# Designing a minibinder against a SnoaL-like protein

The target is a bacterial SnoaL-like domain-containing protein, and the sequence used may be just one domain of it.

Target sequence: MEWQDLEAIKRLKYKYQRCLDTKQWDDLRECFTEDAKAAYSGGKFSFESRDAIMQFLQGAMGADTFHSCHAVSQPEIDLVDERTARGRWCLQDTVIDTGFDMMIHGAAFYEDEYRKGDDGVWRISKTGYVRTYEQMFPRKSIEGMTITESRWKK

The site combines a helical stretch from Gln55 to Gly62, a loop from Ala63 to Thr65, and largely hydrophobic strand and loop residues, including Phe45, Phe47, Phe100, Met102 and Met136.

The starting binder has 65 residues: FGKYNADEAASIFVAMSMGRNLSEKNGVDFKKVKKVLEKNADKIAGFDAEEIRKFVKEVVAEVKQ

Predicted starting complex, target first:
């Protein structure tokens, strides 16, 4: 019983990260409840609805020069009740934007809440992370660093 | 970027990313937008998400003229 819900929540979180990194916006939108809340960068970028979250993510991460990989691990998932859960995740991410020659490499911990809808589907009702560190640097400062392949374009 | 703390650097990074995205959508030269955003980095560093979005939209519109 509990095992199936834990597995579904893990798949939800993986789907969220994959859709984000592959710019699958329609599928990403379906990962959230309509009233979802997000608090990125310790609350500096906070949103109170799925629409607001999606507007931000598509705006900030939608350009074809933007490349990312958000790898999550070490889940601690607690079922609060039959339709509510919380999750903590380690994040390690790499973000590259060739349009302004910057790279981020960092780590964070997510604090998520999940809700199971009337349709039996778990969705993110709250997400947010606080970084443990962030390294931001211009890519041109590294001799020989070149993107040799991009899913979208160079 | 080196002179900014993490929250400030994040605001500037997001402004650049939004600026690149919006420039492409409006057929505007991002190099011009980027220069304006760079000149205003100290101001942008203190912005929240809505302030960034508004400011970037204004900059792109001004460059488009």
């Amino acid at each position: 019983m509990e095992w199936q819900d834990l597995e579904a929540i893990k798949r939800l979180k993986y789907k969220y990260q994959r859709c984000l990194d592959t710019k699958q916006w329609d599928d990403l939108r379906e990962c959230f409840t309509e009233d979802a809340k997000a608090a990125y960068s310790g609350g500096k970028f906070s949103f109170e609805s799925r629409d607001a979250i999606m507007q931000f993510l598509q705006g900030a991460m939608g350009a074809d020069t933007f490349h990312s990989c958000h790898a999550v691990s070490q889940p601690e998932i607690d079922l609060v009740d039959e339709r509510t859960a919380r999750g903590r995740w380690c994040l390690q991410d790499t973000v590259i934007d060739t349009g302004f020659d910057m790279m981020i490499h960092g780590a964070a911990f997510y604090e998520d809440e999940y809700r199971k809808g009337d349709d039996g589907v778990w969705r993110i009702s709250k997400t947010g992370y606080v970084r443990t560190y962030e390294q931001m640097f211009p890519r041109k400062s590294i001799e020989g660093m070149t993107i040799t392949e991009s899913r979208w374009k160079k | 970027f080196g002179k900014y703390n993490a929250d400030e650097a994040a605001s500037i990074f997001v402004a650049m990313s939004m600026g690149r995205n919006l420039s492409e959508k409006n057929g505007v030269d991002f190099k011009k937008v980027k220069k304006v955003l760079e000149k205003n980095a100290d101001k942008i560093a203190g912005f929240d998400a809505e302030e960034i979005r508004k400011f970037v939209k204004e900059v792109v519109a001004e460059v488009k003229q």

Its first helix supplies most of the interface, with support from the second and third. Each step makes one swap in the parent sequence, meaning the best design so far, and is judged against it. All structures and binding effects here are computed, not measured.

## Step 1: N21I

N21I is predicted to be severely damaging. In the first helix, binder Asn21 hydrogen-bonds to the backbone of target Gln58 and Gly59 and rests against Gly62 and Ala63. Isoleucine has no amide to make those bonds, which may be why the variant finds no reliable pose. Asn21 stays.

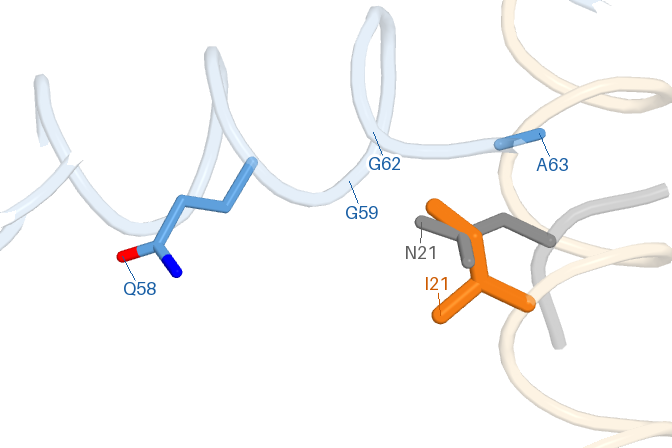
N21I beside target Gln58, Gly59, Gly62 and Ala63, with the old side chain gray, the new one orange and target residues blue. The close-ups each come from a single predicted structure, whose polar contacts are dashed; the text counts only contacts that most of the models share.

## Step 2: F1M

F1M is expected to enhance affinity. Phe1, in the binder's N-terminal loop, lies against target Met102 and Met136, whereas the more flexible methionine makes no lasting contact. The contacts do not explain the gain. This variant becomes the parent sequence.

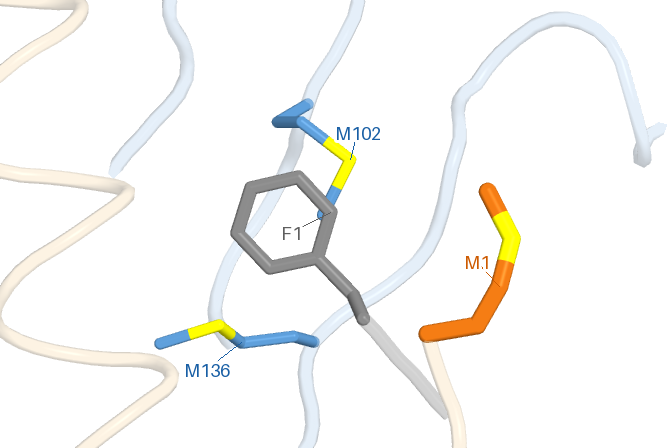
F1M with target Met102 and Met136.

## Step 3: E24Q

E24Q is predicted to be harmless, with no clear benefit. Binder Glu24, in the first helix, puts a negative charge near target Asp64. Neutral glutamine removes that repulsion, touches Asp64 and hydrogen-bonds to its backbone. The unchanged result suggests that the repulsion costs little, and Glu24 is kept.

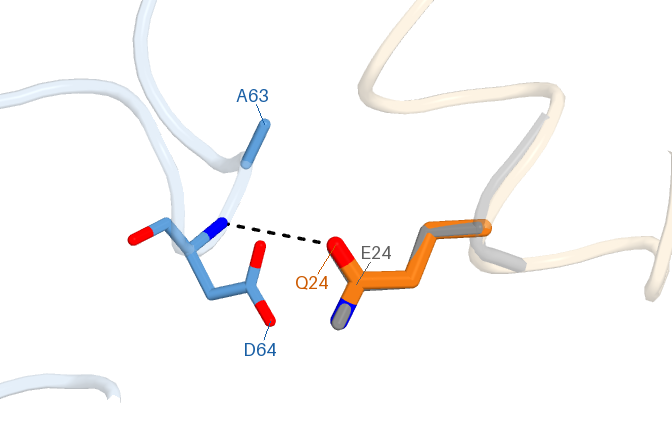
E24Q with target Ala63 and Asp64.

## Step 4: E24R

With E24R, the binder is far less likely to bind, by the model. Arginine could in principle turn the repulsion from target Asp64 into attraction, but no dependable pose emerges, so there are no new contacts to interpret. One possibility is crowding of positive charge with binder Arg20, which already pairs with Asp64. The swap is dropped.

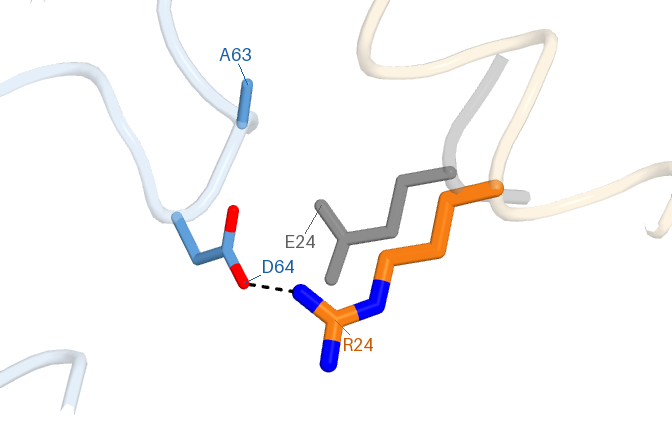
E24R with target Ala63 and Asp64.

## Step 5: A49V

A49V badly underperforms in silico. Ala49, in the binder's third helix, nestles against target Phe47 and Phe56. Valine also reaches Phe45, but binder Met18 loses target Ala60, Arg20 loses its salt bridge to Asp64, and Arg53 no longer packs against Gln55. The branched side chain probably wedges the binder out of its best fit. Ala49 remains.

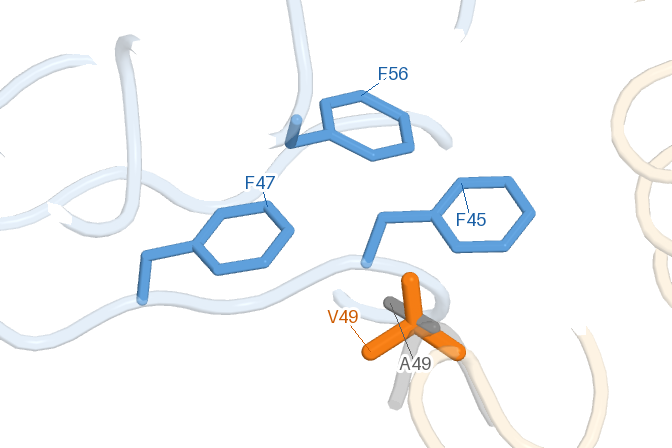
A49V among target Phe45, Phe47 and Phe56.

## Step 6: R20F

R20F is expected to reduce affinity sharply. Binder Arg20, in the first helix, forms a salt bridge with target Asp64 and touches Thr65, though it also lies near positively charged Lys153. Phenylalanine finds no stable partner and the pose shifts, parting binder Ala9 and Phe13 from target Met136, and Ala10 from Phe45. The rigid ring may fit poorly beside this loop. It is not carried forward.

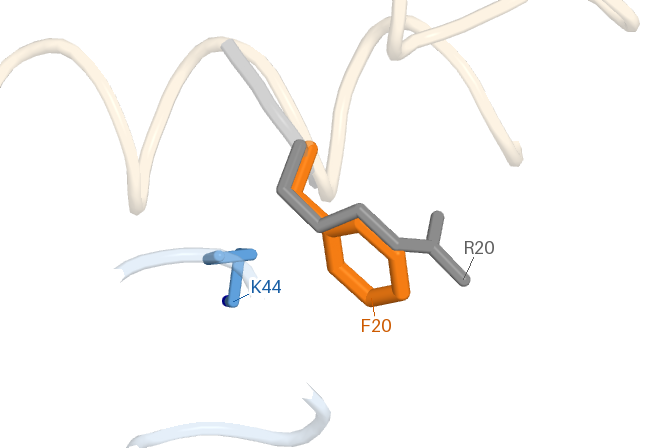
R20F with target Lys44, the old binder superimposed on the new pose.

## Step 7: L22E

L22E is predicted to be advantageous. Neither leucine nor glutamate at this first-helix position stays in contact with the target. Elsewhere, binder Met1 now touches target Met136, and Ser17 trades packing against Ala60 for a hydrogen bond to its backbone. The effect seems indirect, perhaps because a charged side chain suits this spot on the binder better. Glu22 joins Met1 in the parent sequence.

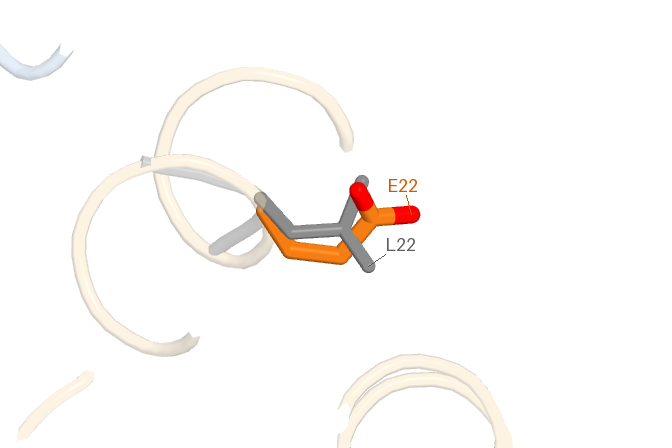
L22E, with no target residue near enough to show.

## Step 8: M16Q

The model finds M16Q strongly harmful. Binder Met16, in the first helix, lies against target Phe100, as does its replacement, and Ser17 regains its packing against Ala60. The contacts alone do not explain the drop, but a polar amide is probably a poorer partner for the ring than methionine's nonpolar side chain. Met16 is retained.

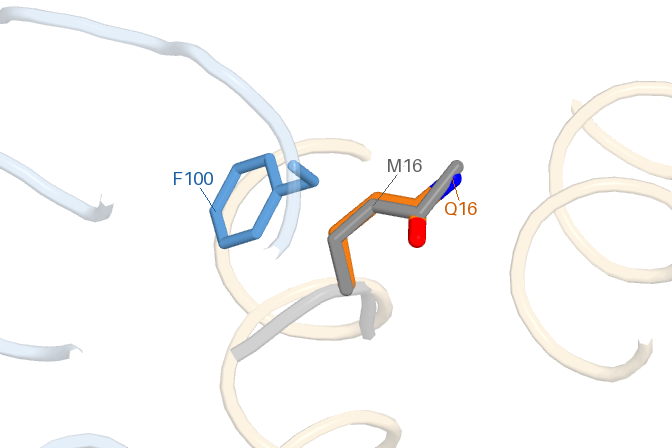
M16Q against target Phe100.

## Step 9: R53K

R53K is predicted to be highly damaging, although it preserves the charge. Arg53, in the binder's third helix, both hydrogen-bonds to and leans on target Gln55; lysine keeps only the bond. Binder Met18 also loses target Gly59 and Ala60, while Ser17 reverts from bonding with Ala60 to simple packing. Arginine's broad, flat tip may help seat the binder against the target helix. The parent sequence is unchanged.

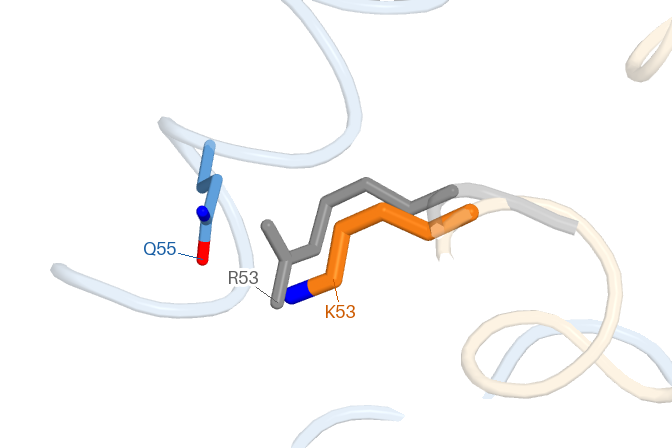
R53K beside target Gln55.

## Step 10: R20V

R20V outperforms the parent sequence in silico. Valine gives up the salt bridge to target Asp64, keeps arginine's contacts with Ala63 and Thr65, and adds Gly99 and Phe100. Binder Glu24 also comes to touch Ala63. Together with R20F, this suggests that compact hydrophobic packing suits the space between these target loops better than a salt bridge or a large ring. Val20 is carried forward.

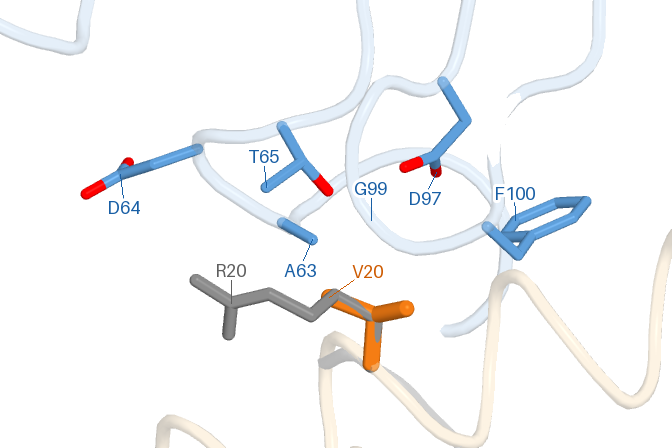
R20V with target Ala63, Asp64, Thr65, Asp97, Gly99 and Phe100.

## Step 11: A49T

A49T is predicted to be harmful. Like valine, threonine adds target Phe45 to alanine's contacts with Phe47 and Phe56, and this time binder Val14 loses Phe56. Both replacements branch close to the backbone, so this aromatic patch appears to leave little spare room. Alanine stays.

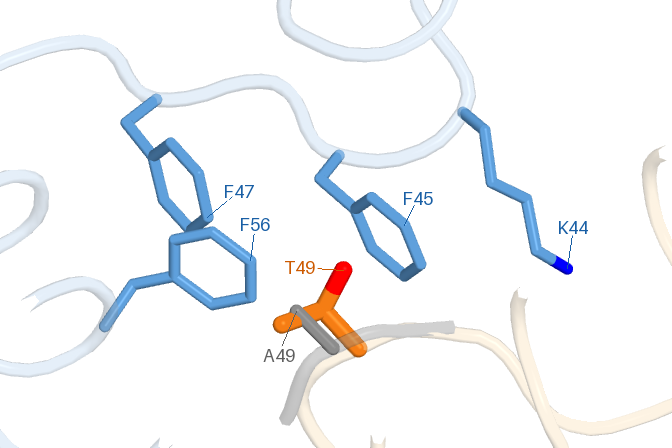
A49T with target Lys44, Phe45, Phe47 and Phe56.

## Step 12: F13Y

F13Y makes the design less likely to bind, by the model. Binder Phe13, in the first helix, sits among target Val95, Phe100, Met102, Ile104 and Met136. Tyrosine loses Val95, binder Ala9 loses target Met136, and Ser17 gives up Phe100 and its hydrogen bond to Ala60. The added hydroxyl probably fits poorly in this greasy pocket. Phe13 is kept.

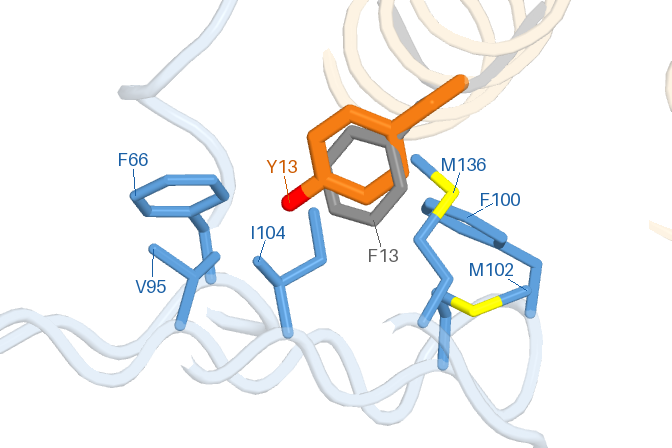
F13Y among target Phe66, Val95, Phe100, Met102, Ile104 and Met136.

## Step 13: M18Y

Affinity is expected to fall with M18Y. From the binder's first helix, Met18 stretches across target Phe56, Gly59 and Ala60. Tyrosine misses Phe56, and neighboring binder Ser17 loses its hydrogen bond to Ala60. A stiff ring likely cannot follow this surface as flexible methionine does. The swap is set aside.

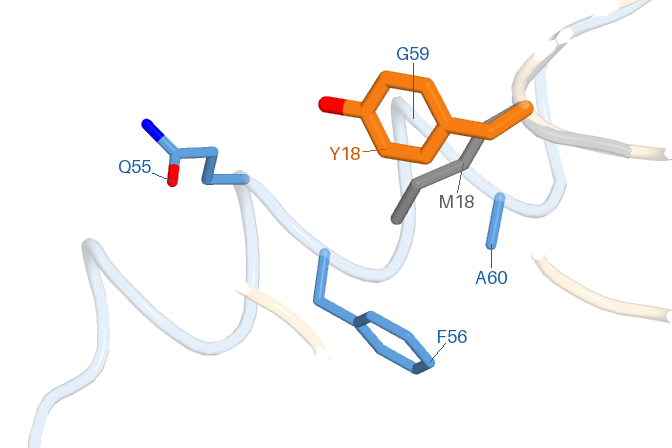
M18Y with target Gln55, Phe56, Gly59 and Ala60.

## Step 14: S17K

S17K falls far behind the parent sequence in silico. Binder Ser17 hydrogen-bonds to the backbone of target Ala60 and touches Phe100. Lysine contacts both and reaches Phe66, but the bond is gone. Binder Phe13 also loses target Val95 and Phe100, and Ala9 loses Met136. The long, charged side chain seems to pry the first helix from the hydrophobic patch. Serine remains.

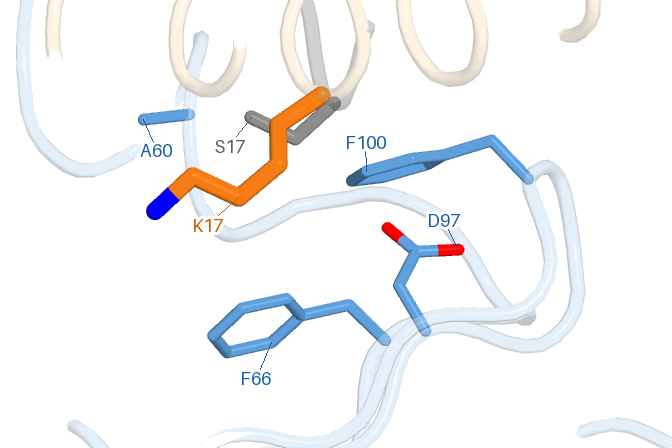
S17K with target Ala60, Phe66, Asp97 and Phe100.

## Step 15: E24R

Applied to the current parent sequence, E24R is predicted to be tolerated, without a gain. Binder Glu24 here touches target Ala63 and hydrogen-bonds to the backbone of Asp64, despite the like charges. Arginine instead lies against Asp64 and forms a salt bridge. The contrast with step 4 could reflect the removal of binder Arg20, but L22E has also been added, so the cause is uncertain. Glu24 stays.

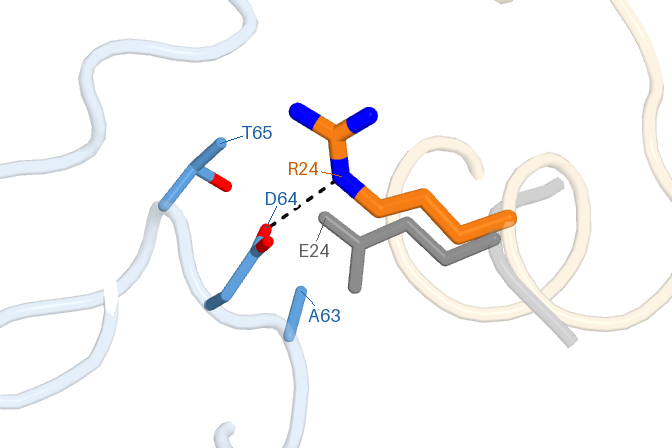
E24R with target Ala63, Asp64 and Thr65.

## Step 16: M18K

M18K is expected to reduce affinity steeply. The variant has no trustworthy pose to compare with Met18's packing on target Phe56, Gly59 and Ala60. Lysine is flexible too, but would bring a charge to a nonpolar surface. Along with M18Y, this suggests the position needs both flexibility and hydrophobicity. Met18 is retained.

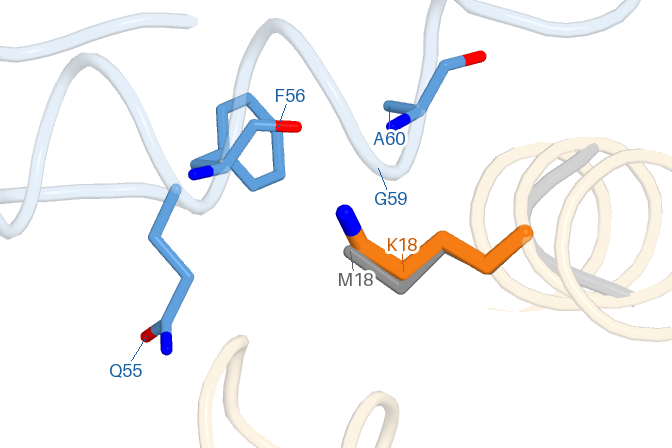
M18K superimposed on the earlier design's pose, with target Gln55, Phe56, Gly59 and Ala60.

## Step 17: F47N

F47N is predicted to make no real difference. The binder's own Phe47, in a loop, hydrogen-bonds to target Lys44 through its backbone, and asparagine does the same. A backbone bond needs no particular side chain, which probably explains the tolerance. The swap is not adopted.

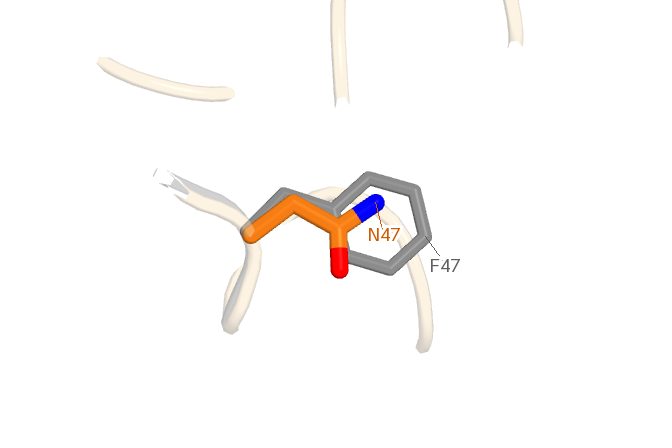
F47N on the binder, with no target residue near enough to show.

## The final design: F1M, R20V and L22E

The best design comes from step 10. It far outperforms the starting binder in silico, and its interface is predicted with confidence.

Final sequence: MGKYNADEAASIFVAMSMGVNESEKNGVDFKKVKKVLEKNADKIAGFDAEEIRKFVKEVVAEVKQ

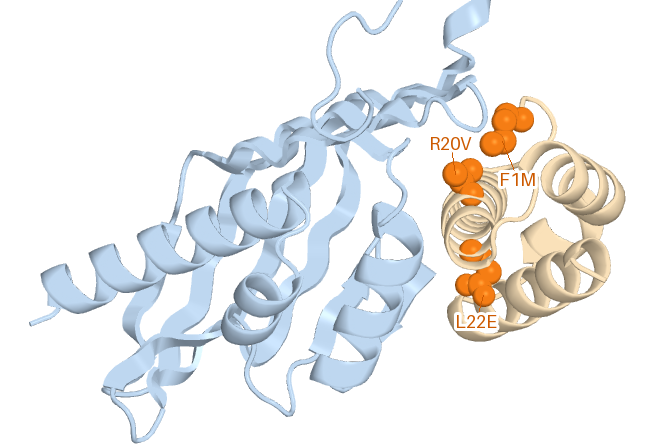
The final complex, with the target pale blue, the binder pale orange and the changed side chains as orange spheres.

## What this target wants from a binder

The predictions favor a first helix with closely fitted nonpolar side chains. Binder Phe13 fills the pocket around target Val95 and Ile104, Met16 covers Phe100, and flexible Met18 lies along Phe56, Gly59 and Ala60. Position 20 does best with compact valine, bridging target Thr65 and Phe100.

Small polar residues are favored opposite the target's backbone, with binder Ser17 bonding to Ala60 and Asn21 to Gln58 and Gly59. In the binder's third helix, the model prefers tiny Ala49 against the target's aromatic rings and Arg53 against Gln55. It also prefers Met1 and Glu22, for reasons that remain unclear.

The predictions argue against polar groups at binder positions 13, 16 and 18, added bulk at 17 and 49, rings at 18 and 20, and loss of the amide at 21. Binder position 47 looks more permissive, as does 24 in some backgrounds, but pairing a charge with target Asp64 from there brings no computed gain.